# Mutating a minibinder against a nuclear transport factor 2 family protein

The target is a nuclear transport factor 2 family protein from Alphaproteobacteria.

Target sequence: MLHRREIAMGLLLGVPLAMTNLPSALAAGVEASEAEALAALDPWADALFNGDPEKITSVLADEYQIVRSDGSGFNKTEYMSNLPKQKARVQFSKVVATRQDTLMVIRYMAETDQTISGKLVKGVSPRLSGCRKEGERWLMALHASFAPLG

Starting binder sequence: SEEELAEEIDVILDNVVYNIELQGKKSERGRELVRQMKAIAEASAEEPTPEGILRFRSLVEQVPDLADPKLAELARKSQLKLVDEAYDRVAGR

Backbone model:
């Protein structure tokens, strides 16, 4: 009978243990898969490579901010007034993402071949993006580029 | 070198054409102006001249077809700044 009472006491103790192990409470800001991160990044890369302003504006949040590695920065309207010309589609690597609700933050390496404000910019550089989900689609709300770590 | 200058001017003017074409292609007048800009950009890629760049600048000022007035103002200002930088490099100042 002690064995069965120990099982019953274990079930009562199991309720507290189950509460201490609730995955959602411990997993705030949970890792997102690369596939989920690419679901946000790929439409943005496709729109930029296509170059259609209507497609580009549709993947950017209205509150969009971008900072480039030279310290320049633009809101959405300013960015749309002088778009980079992409010679190649952006390629992503080392994608690491975290997500909470409708916000996903993604750090990654981007390989680019483009013209920005009359300057050729080609290479691999680190990036930080913040994306928010609006309905069934991801919008890029921020994008930052940095000098390569070396 | 003169080859490096021509390449730099080519990159600048090509970037300006790209942005103007994206914004101005909704009308026949806008498309005609872009065609004229492309012709000057091609000529400038071989031999940039101050006169060629000033003609290019005049065409940028004439593009009427940006749908959003605030975006149109910002785009024209941004592109004219690039053209003026190209002019200064070709004119030597």
């Amino acid at each position: 009978m002690l064995h069965r009472r120990e099982i019953a006491m274990g079930l009562l103790l199991g309720v507290p243990l189950a509460m201490t192990n609730l995955p959602s409470a411990l997993a705030a800001g949970v890792e997102a898969s690369e596939a989920e991160a690419l679901a946000a990044l790929d439409p943005w890369a496709d729109a930029l490579f296509n170059g259609d302003p209507e497609k580009i504006t549709s993947v950017l949040a209205d509150e969009y901010q971008i900072v480039r590695s030279d310290g320049s920065g633009f809101n959405k309207t300013e960015y749309m007034s002088n778009l980079p010309k992409q010679k190649a589609r952006v390629q992503f690597s080392k994608v690491v993402a975290t997500r909470q609700d409708t916000l996903m933050v993604i750090r990654y390496m981007a390989e680019t071949d483009q013209t920005i404000s009359g300057k050729l910019v080609k290479g691999v550089s680190p990036r930080l993006s913040g994306c928010r989900k609006e309905g069934e689609r991801w919008l890029m709300a921020l994008h930052a580029s940095f000098a390569p770590l070396g | 070198s003169e080859e490096e200058l021509a390449e730099e001017i080519d990159v600048i003017l090509d970037n300006v054409v790209y942005n103007i074409e994206l914004q101005g292609k909704k009308s026949e007048r806008g498309r005609e102006l872009v065609r004229q800009m492309k012709a000057i950009a091609e000529a400038s890629a071989e031999e940039p001249t101050p006169e060629g760049i000033l003609r290019f600048r005049s065409l940028v000022e004439q593009v009427p077809d940006l749908a959003d007035p605030k975006l149109a103002e910002l785009a024209r200002k941004s592109q004219l700044k690039l053209v003026d930088e190209a002019y200064d490099r070709v004119a030597g100042r």

All structures and outcomes here are computed predictions rather than measurements, so real binding may differ.

## Trial 1: N15H, I20M, G24S, L71Y

How do the binder mutations N15H, I20M, G24S and L71Y affect the starting design?

The ranking stays about the same, so the starting design remains the parent sequence, the best so far. In helix 1, binder N15 hydrogen bonds to the backbone of target S117 and G118; H15 bonds to target N82 instead. In helix 4, Y71 keeps target M80 but trades S81 for T77. These exchanges may balance out. Binder positions 20 and 24 make no lasting target contact.

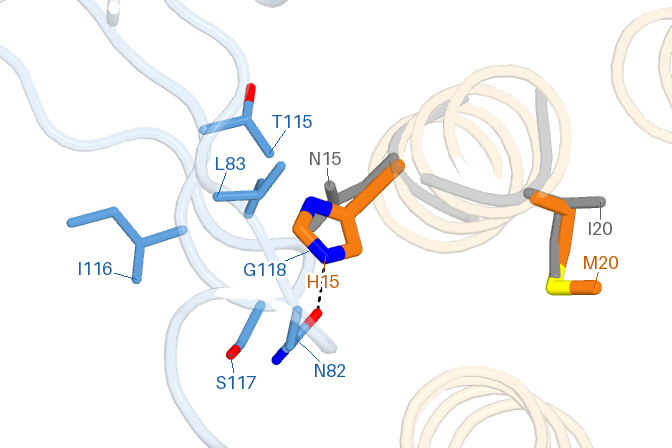
N15H and I20M, with old side chains in gray, new ones in orange, and target residues including N82, S117 and G118 in blue. Only one of the repeated predictions is pictured each time, with dashes for its possible hydrogen bonds; the text counts only contacts that most of the models share.

## Trial 2: I12H, N19K, A75S, L82Y

What happens when I12H, N19K, A75S and L82Y come together?

Predicted affinity is far lower. In the parent sequence, I12, A75 and L82 rest against target G118, S81 and S117 respectively, while N19 hydrogen bonds to target N82 and the L83 backbone. The variant cannot be placed reliably on the target, so its contacts are unknown and no single mutation can be blamed.

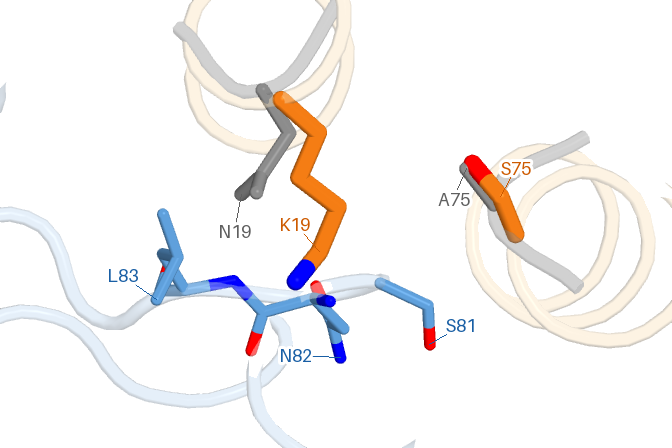
N19K and A75S, overlaid on the parent sequence's pose, with target S81, N82 and L83.

## Trial 3: V11Y, N15Q, L22M, L82Y

Where does a variant with V11Y, N15Q, L22M and L82Y rank?

It ranks lower. Binder Y11 and M22 keep their predecessors' partners, Q15 adds a hydrogen bond to the target L83 backbone, and Y82 adds one to target N82. Meanwhile, binder S78 loses its contact with N82. The cause is unclear, but extra hydrogen bonds evidently do not guarantee a gain.

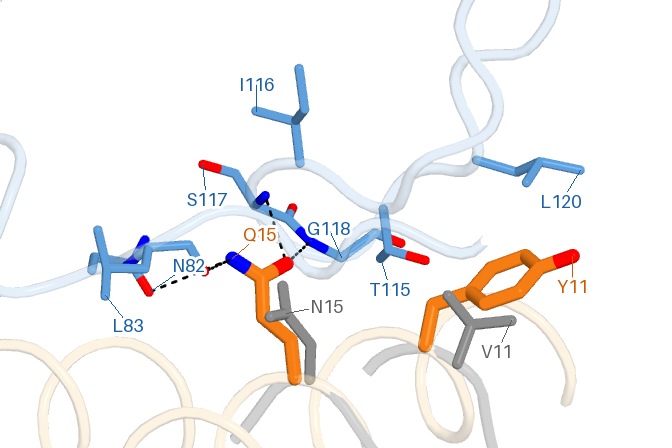
N15Q and V11Y with target L83, T115, S117, G118 and L120.

## Trial 4: Y18Q

What does Y18Q do on its own?

The predicted effect is negative. Binder Y18 lies against target K85, whereas Q18 turns to target G51 and bonds to its backbone. The salt bridge from binder D14 to K85 disappears, as does the bond from binder N15 to target S117. The ring may hold the lysine in place for charge pairing.

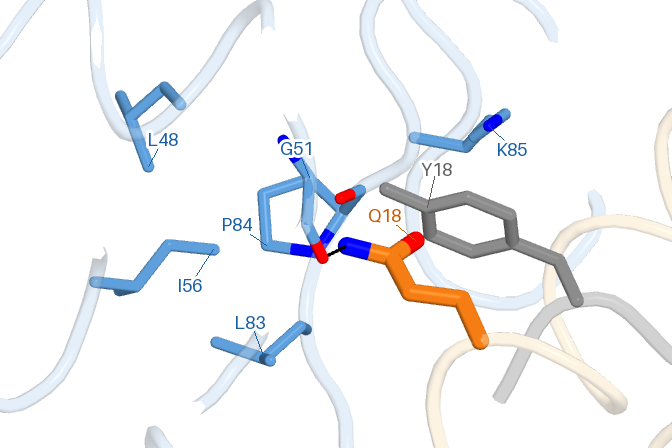
Y18Q with target G51, L83, P84 and K85.

## Trial 5: L74E

How does the binder respond to L74E?

Its predicted affinity is lower. Binder L74 sits against target T77 and E78, but E74 only grazes T77 and S81. The new carboxylate is probably repelled by target E78, and the leucine's packing is lost too.

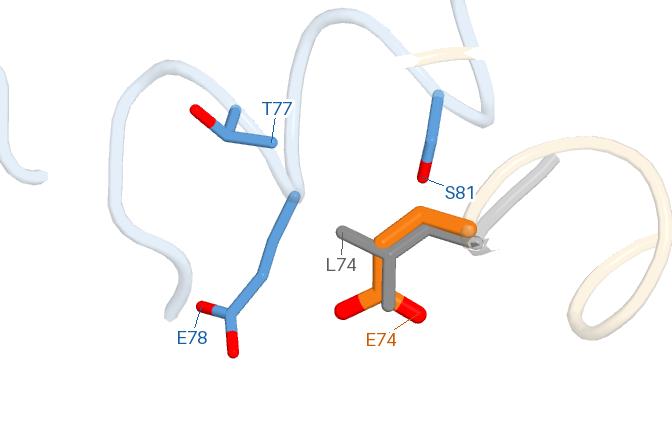
L74E with target T77, E78 and S81.

## Trial 6: D14E, N15D, K26S, L74K

What is the combined effect of D14E, N15D, K26S and L74K?

The predicted effect is about neutral, and the parent sequence stays. Binder K74 preserves the packing against target T77 and E78 and adds a salt bridge to E78. However, binder E14 loses the bridge to target K85, D15 loses the bond to target S117, and S26 gives up a faint contact with target E54. Gains and losses may cancel.

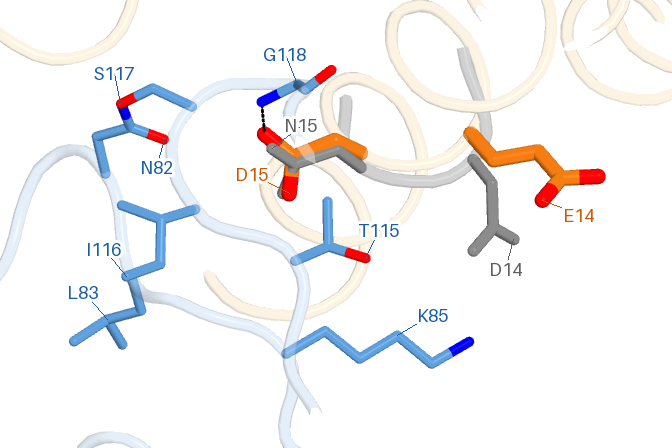
N15D and D14E with target K85, T115, S117 and G118.

## Trial 7: N15Y

What follows from N15Y alone?

The variant ranks higher and becomes the parent sequence. Binder Y15 still touches target T115, S117 and G118, and now also N82, L83 and I116. It gives up the hydrogen bond to G118, keeps the one to S117, and adds bonds to the N82 side chain and the N82 and L83 backbone. Tyrosine probably suits this spot because its ring spans both target loop segments while its hydroxyl can pair with exposed polar groups.

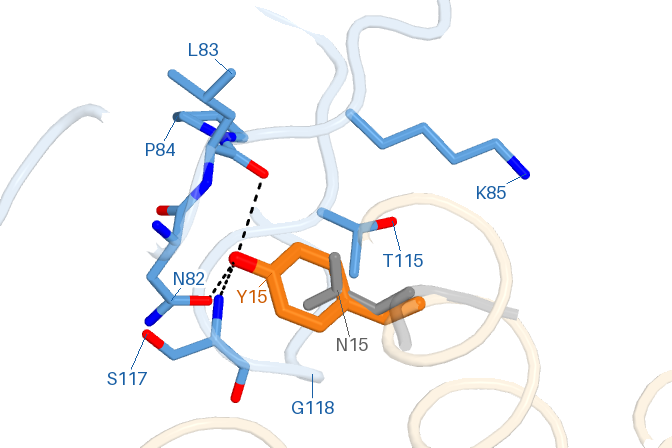
N15Y with target N82, L83, T115, S117 and G118.

## Trial 8: L71D

How does L71D compare with the new parent sequence?

It ranks lower. Binder L71 covers target M80 and S81, while D71 merely brushes T77. A short, charged side chain is likely a poor partner for the nonpolar methionine.

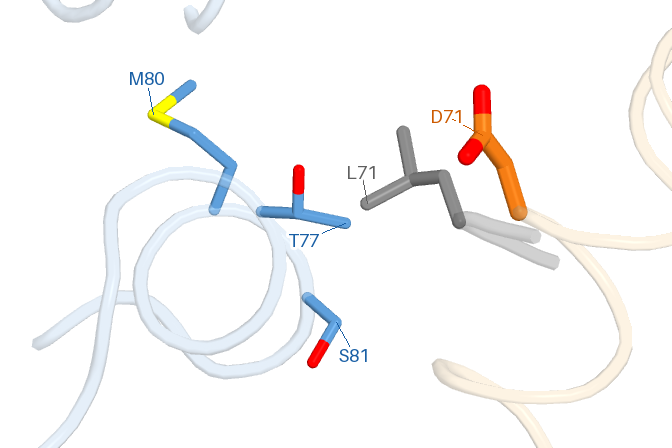
L71D with target T77, M80 and S81.

## Trial 9: L22M

What difference does L22M make by itself?

Predicted affinity is higher, and M22 joins the parent sequence. Binder L22 touches target P53 and L83; M22 touches G51 and P53. Binder Y15 also gains target P84, although N19 stops packing against target N82. The flexible methionine may fit this surface better in this background. The same mutation is part of the lower-ranking trial 3, so a group's outcome need not apply to each member.

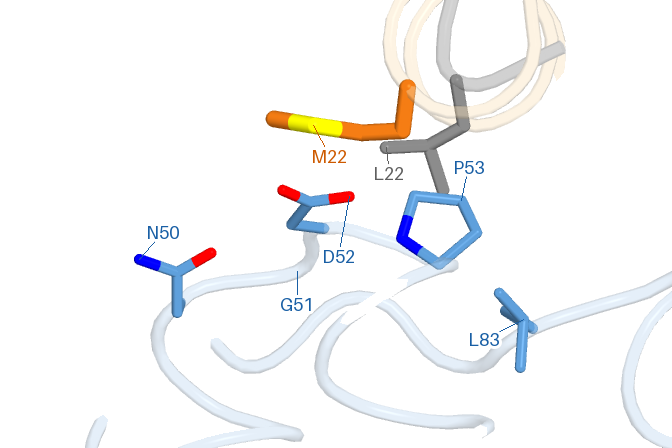
L22M with target G51, P53 and L83.

## Trial 10: Q23Y

Does Q23Y change the ranking?

Yes, the variant ranks lower. Like the glutamine, binder Y23 lies against target P53 and bonds to the M80 backbone. Elsewhere, binder N19 and Q79 regain contacts with target N82, but Y15 loses target P84 and L74 loses target T77 and E78. The bulkier ring may shift how the binder sits.

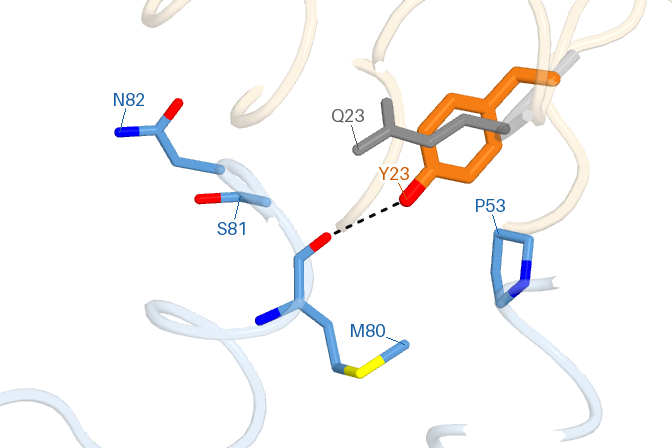
Q23Y with target P53, M80, S81 and N82.

## Trial 11: A75N

What is the predicted effect of A75N?

It is negative. Binder N75 touches target S81 just as alanine does, without adding a hydrogen bond of its own. The surrounding changes repeat those of trial 10, including binder L74 parting from target T77 and E78, which suggests a similar shift.

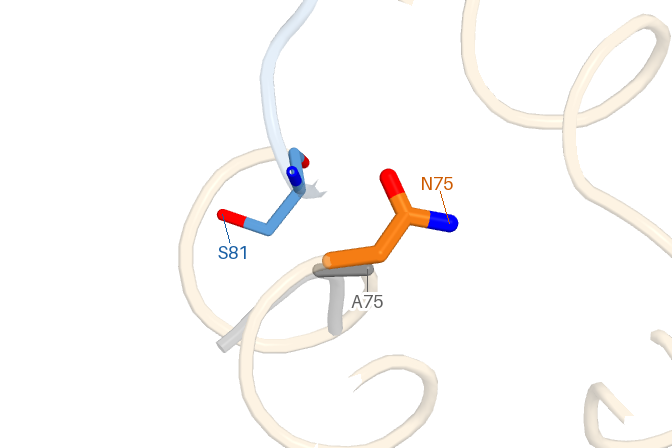
A75N with target S81.

## Trial 12: Y15Q, Y18F, M22L, L71V

How does the binder fare with Y15Q, Y18F, M22L and L71V?

Predicted affinity drops. Binder Q15 still bonds to the target backbone but loses the ring's packing against N82, L83 and P84. Binder F18 keeps target K85 and adds G51 and L83, while L22 loses target G51 and V71 loses target S81. Given trial 7, removing Y15 is a plausible cause, though it is not isolated here.

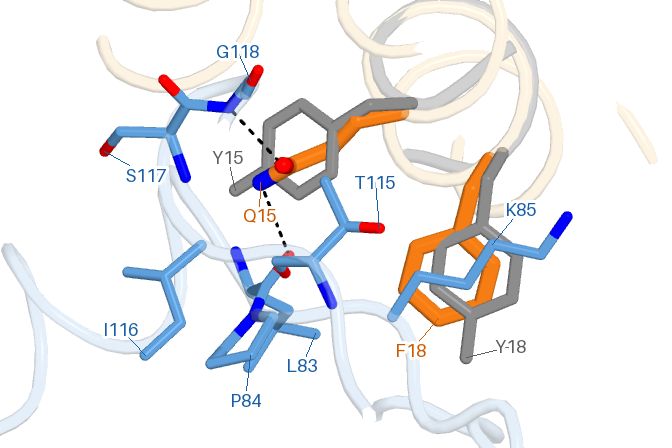
Y15Q and Y18F with target L83, K85, T115 and S117.

## Trial 13: Y15W, E47K, S78N, L82F

What comes of combining Y15W, E47K, S78N and L82F?

This combination ranks lower. Of the tyrosine's hydrogen bonds, binder W15 retains only the one to the target L83 backbone. Binder N78 bonds to target S81 instead of N82, F82 stays against target S117, and loop position 47 has no stable contact either way. Aromatic bulk alone may be insufficient at position 15, although the other mutations could contribute.

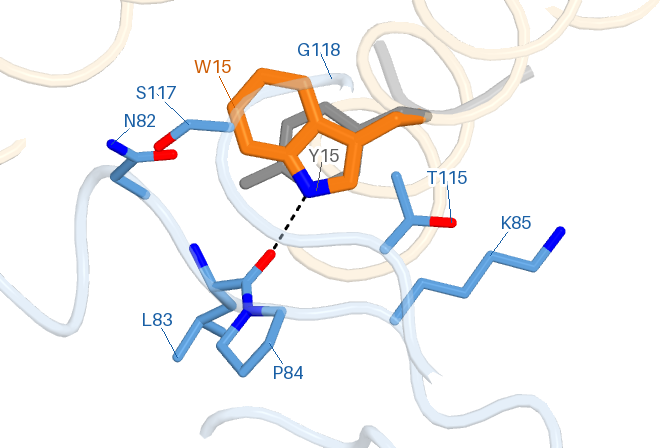
Y15W with target N82, L83, T115, S117 and G118.

## Trial 14: L74F

Where does L74F leave predicted affinity?

It is lower than for the parent sequence. Binder F74 meets the same target residues as leucine, T77 and E78, while Y15 loses target P84. The contacts do not clearly explain the result; the rigid ring may fit less well against this target helix.

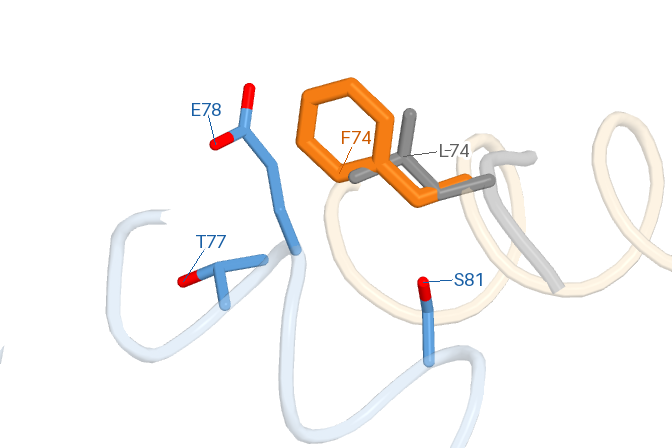
L74F with target T77, E78 and S81.

## Trial 15: N19Y

How does N19Y affect the design?

The predicted effect is strongly negative. Binder N19 bonds to the backbone of target L83, whereas Y19 bonds to that of M80 and S81 and presses against S81, N82 and L83. Binder D14 loses its salt bridge to target K85, and Y15 loses both target I116 and its bond to S117. A large residue here seems to disrupt its neighbors on helix 1, which would also fit trial 2, where N19K is among the mutations.

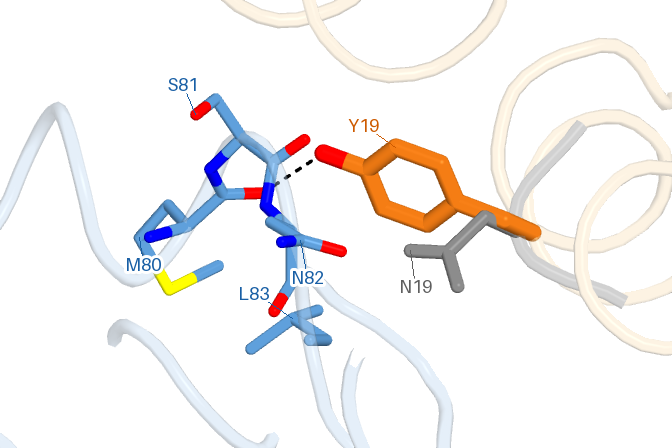
N19Y with target M80, S81, N82 and L83.

## Trial 16: M22L, Q23Y, A75N, S78N

What do M22L, Q23Y, A75N and S78N do together?

The predicted effect is positive, and all four enter the parent sequence. Binder N78 exchanges serine's hydrogen bond to target N82 for bonds to the side chain and backbone of S81, while binder Q79 bonds to N82 again. Binder L22 returns to target P53 and L83, and Y23 and N75 keep their predecessors' partners.

Q23Y and A75N each rank lower alone, M22L undoes an earlier gain, and S78N appears in the lower-ranking trial 13. The mutations therefore seem to depend on one another, perhaps by settling helix 4 around target S81, and none can take sole credit.

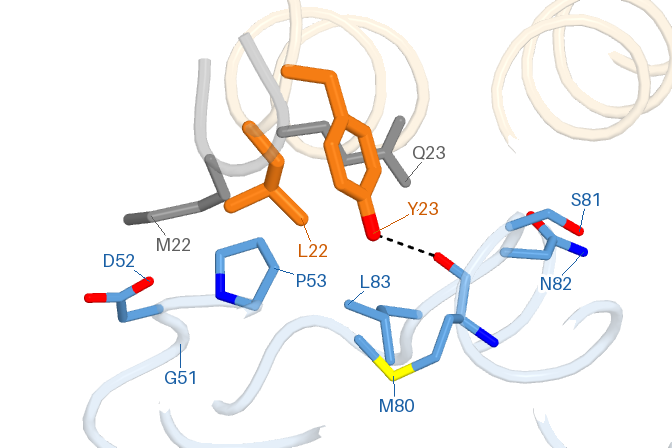
M22L and Q23Y with target G51, P53, M80 and L83.

## What this target wants from a binder

The best design comes from trial 16. It ranks far higher than the start and differs from it by N15Y, Q23Y, A75N and S78N.

Final binder sequence: SEEELAEEIDVILDYVVYNIELYGKKSERGRELVRQMKAIAEASAEEPTPEGILRFRSLVEQVPDLADPKLAELNRKNQLKLVDEAYDRVAGR

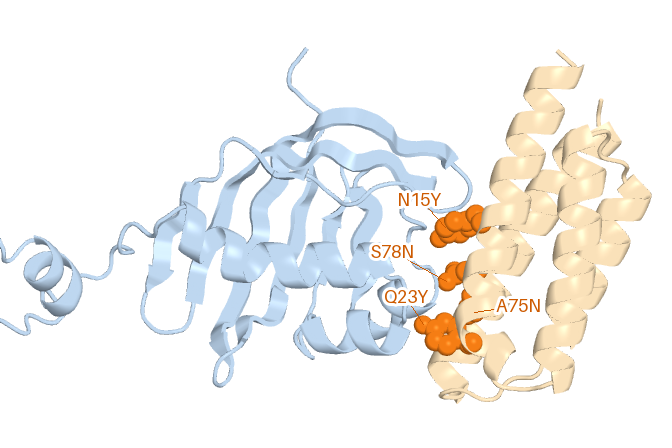
The final complex, with the target in pale blue, the binder in pale orange and side chains that differ from the start as orange spheres.

On binder helix 1, the predictions favor side chains that pack against the target's loops and bond to their backbone. Tyrosine at 15 is the clearest case, linking target N82 and L83 with the stretch from T115 to G118. Beside it, they favor a compact asparagine at 19 for the target L83 backbone, and an aromatic ring at 18 with aspartate at 14 for target K85. Position 22 suits leucine or methionine against target P53, depending on its neighbors.

On helix 4, the predictions favor leucines at 71 and 74 against the target helix, and polar N78 and Q79 bonding to target S81 and N82. Binder Y23, N75 and N78 are supported only as a set, alongside L22.

The predictions argue against acidic residues at binder positions 71 and 74, phenylalanine at 74, glutamine at 18 and, above all, a large side chain at 19. A new contact is best judged together with the existing contacts it displaces.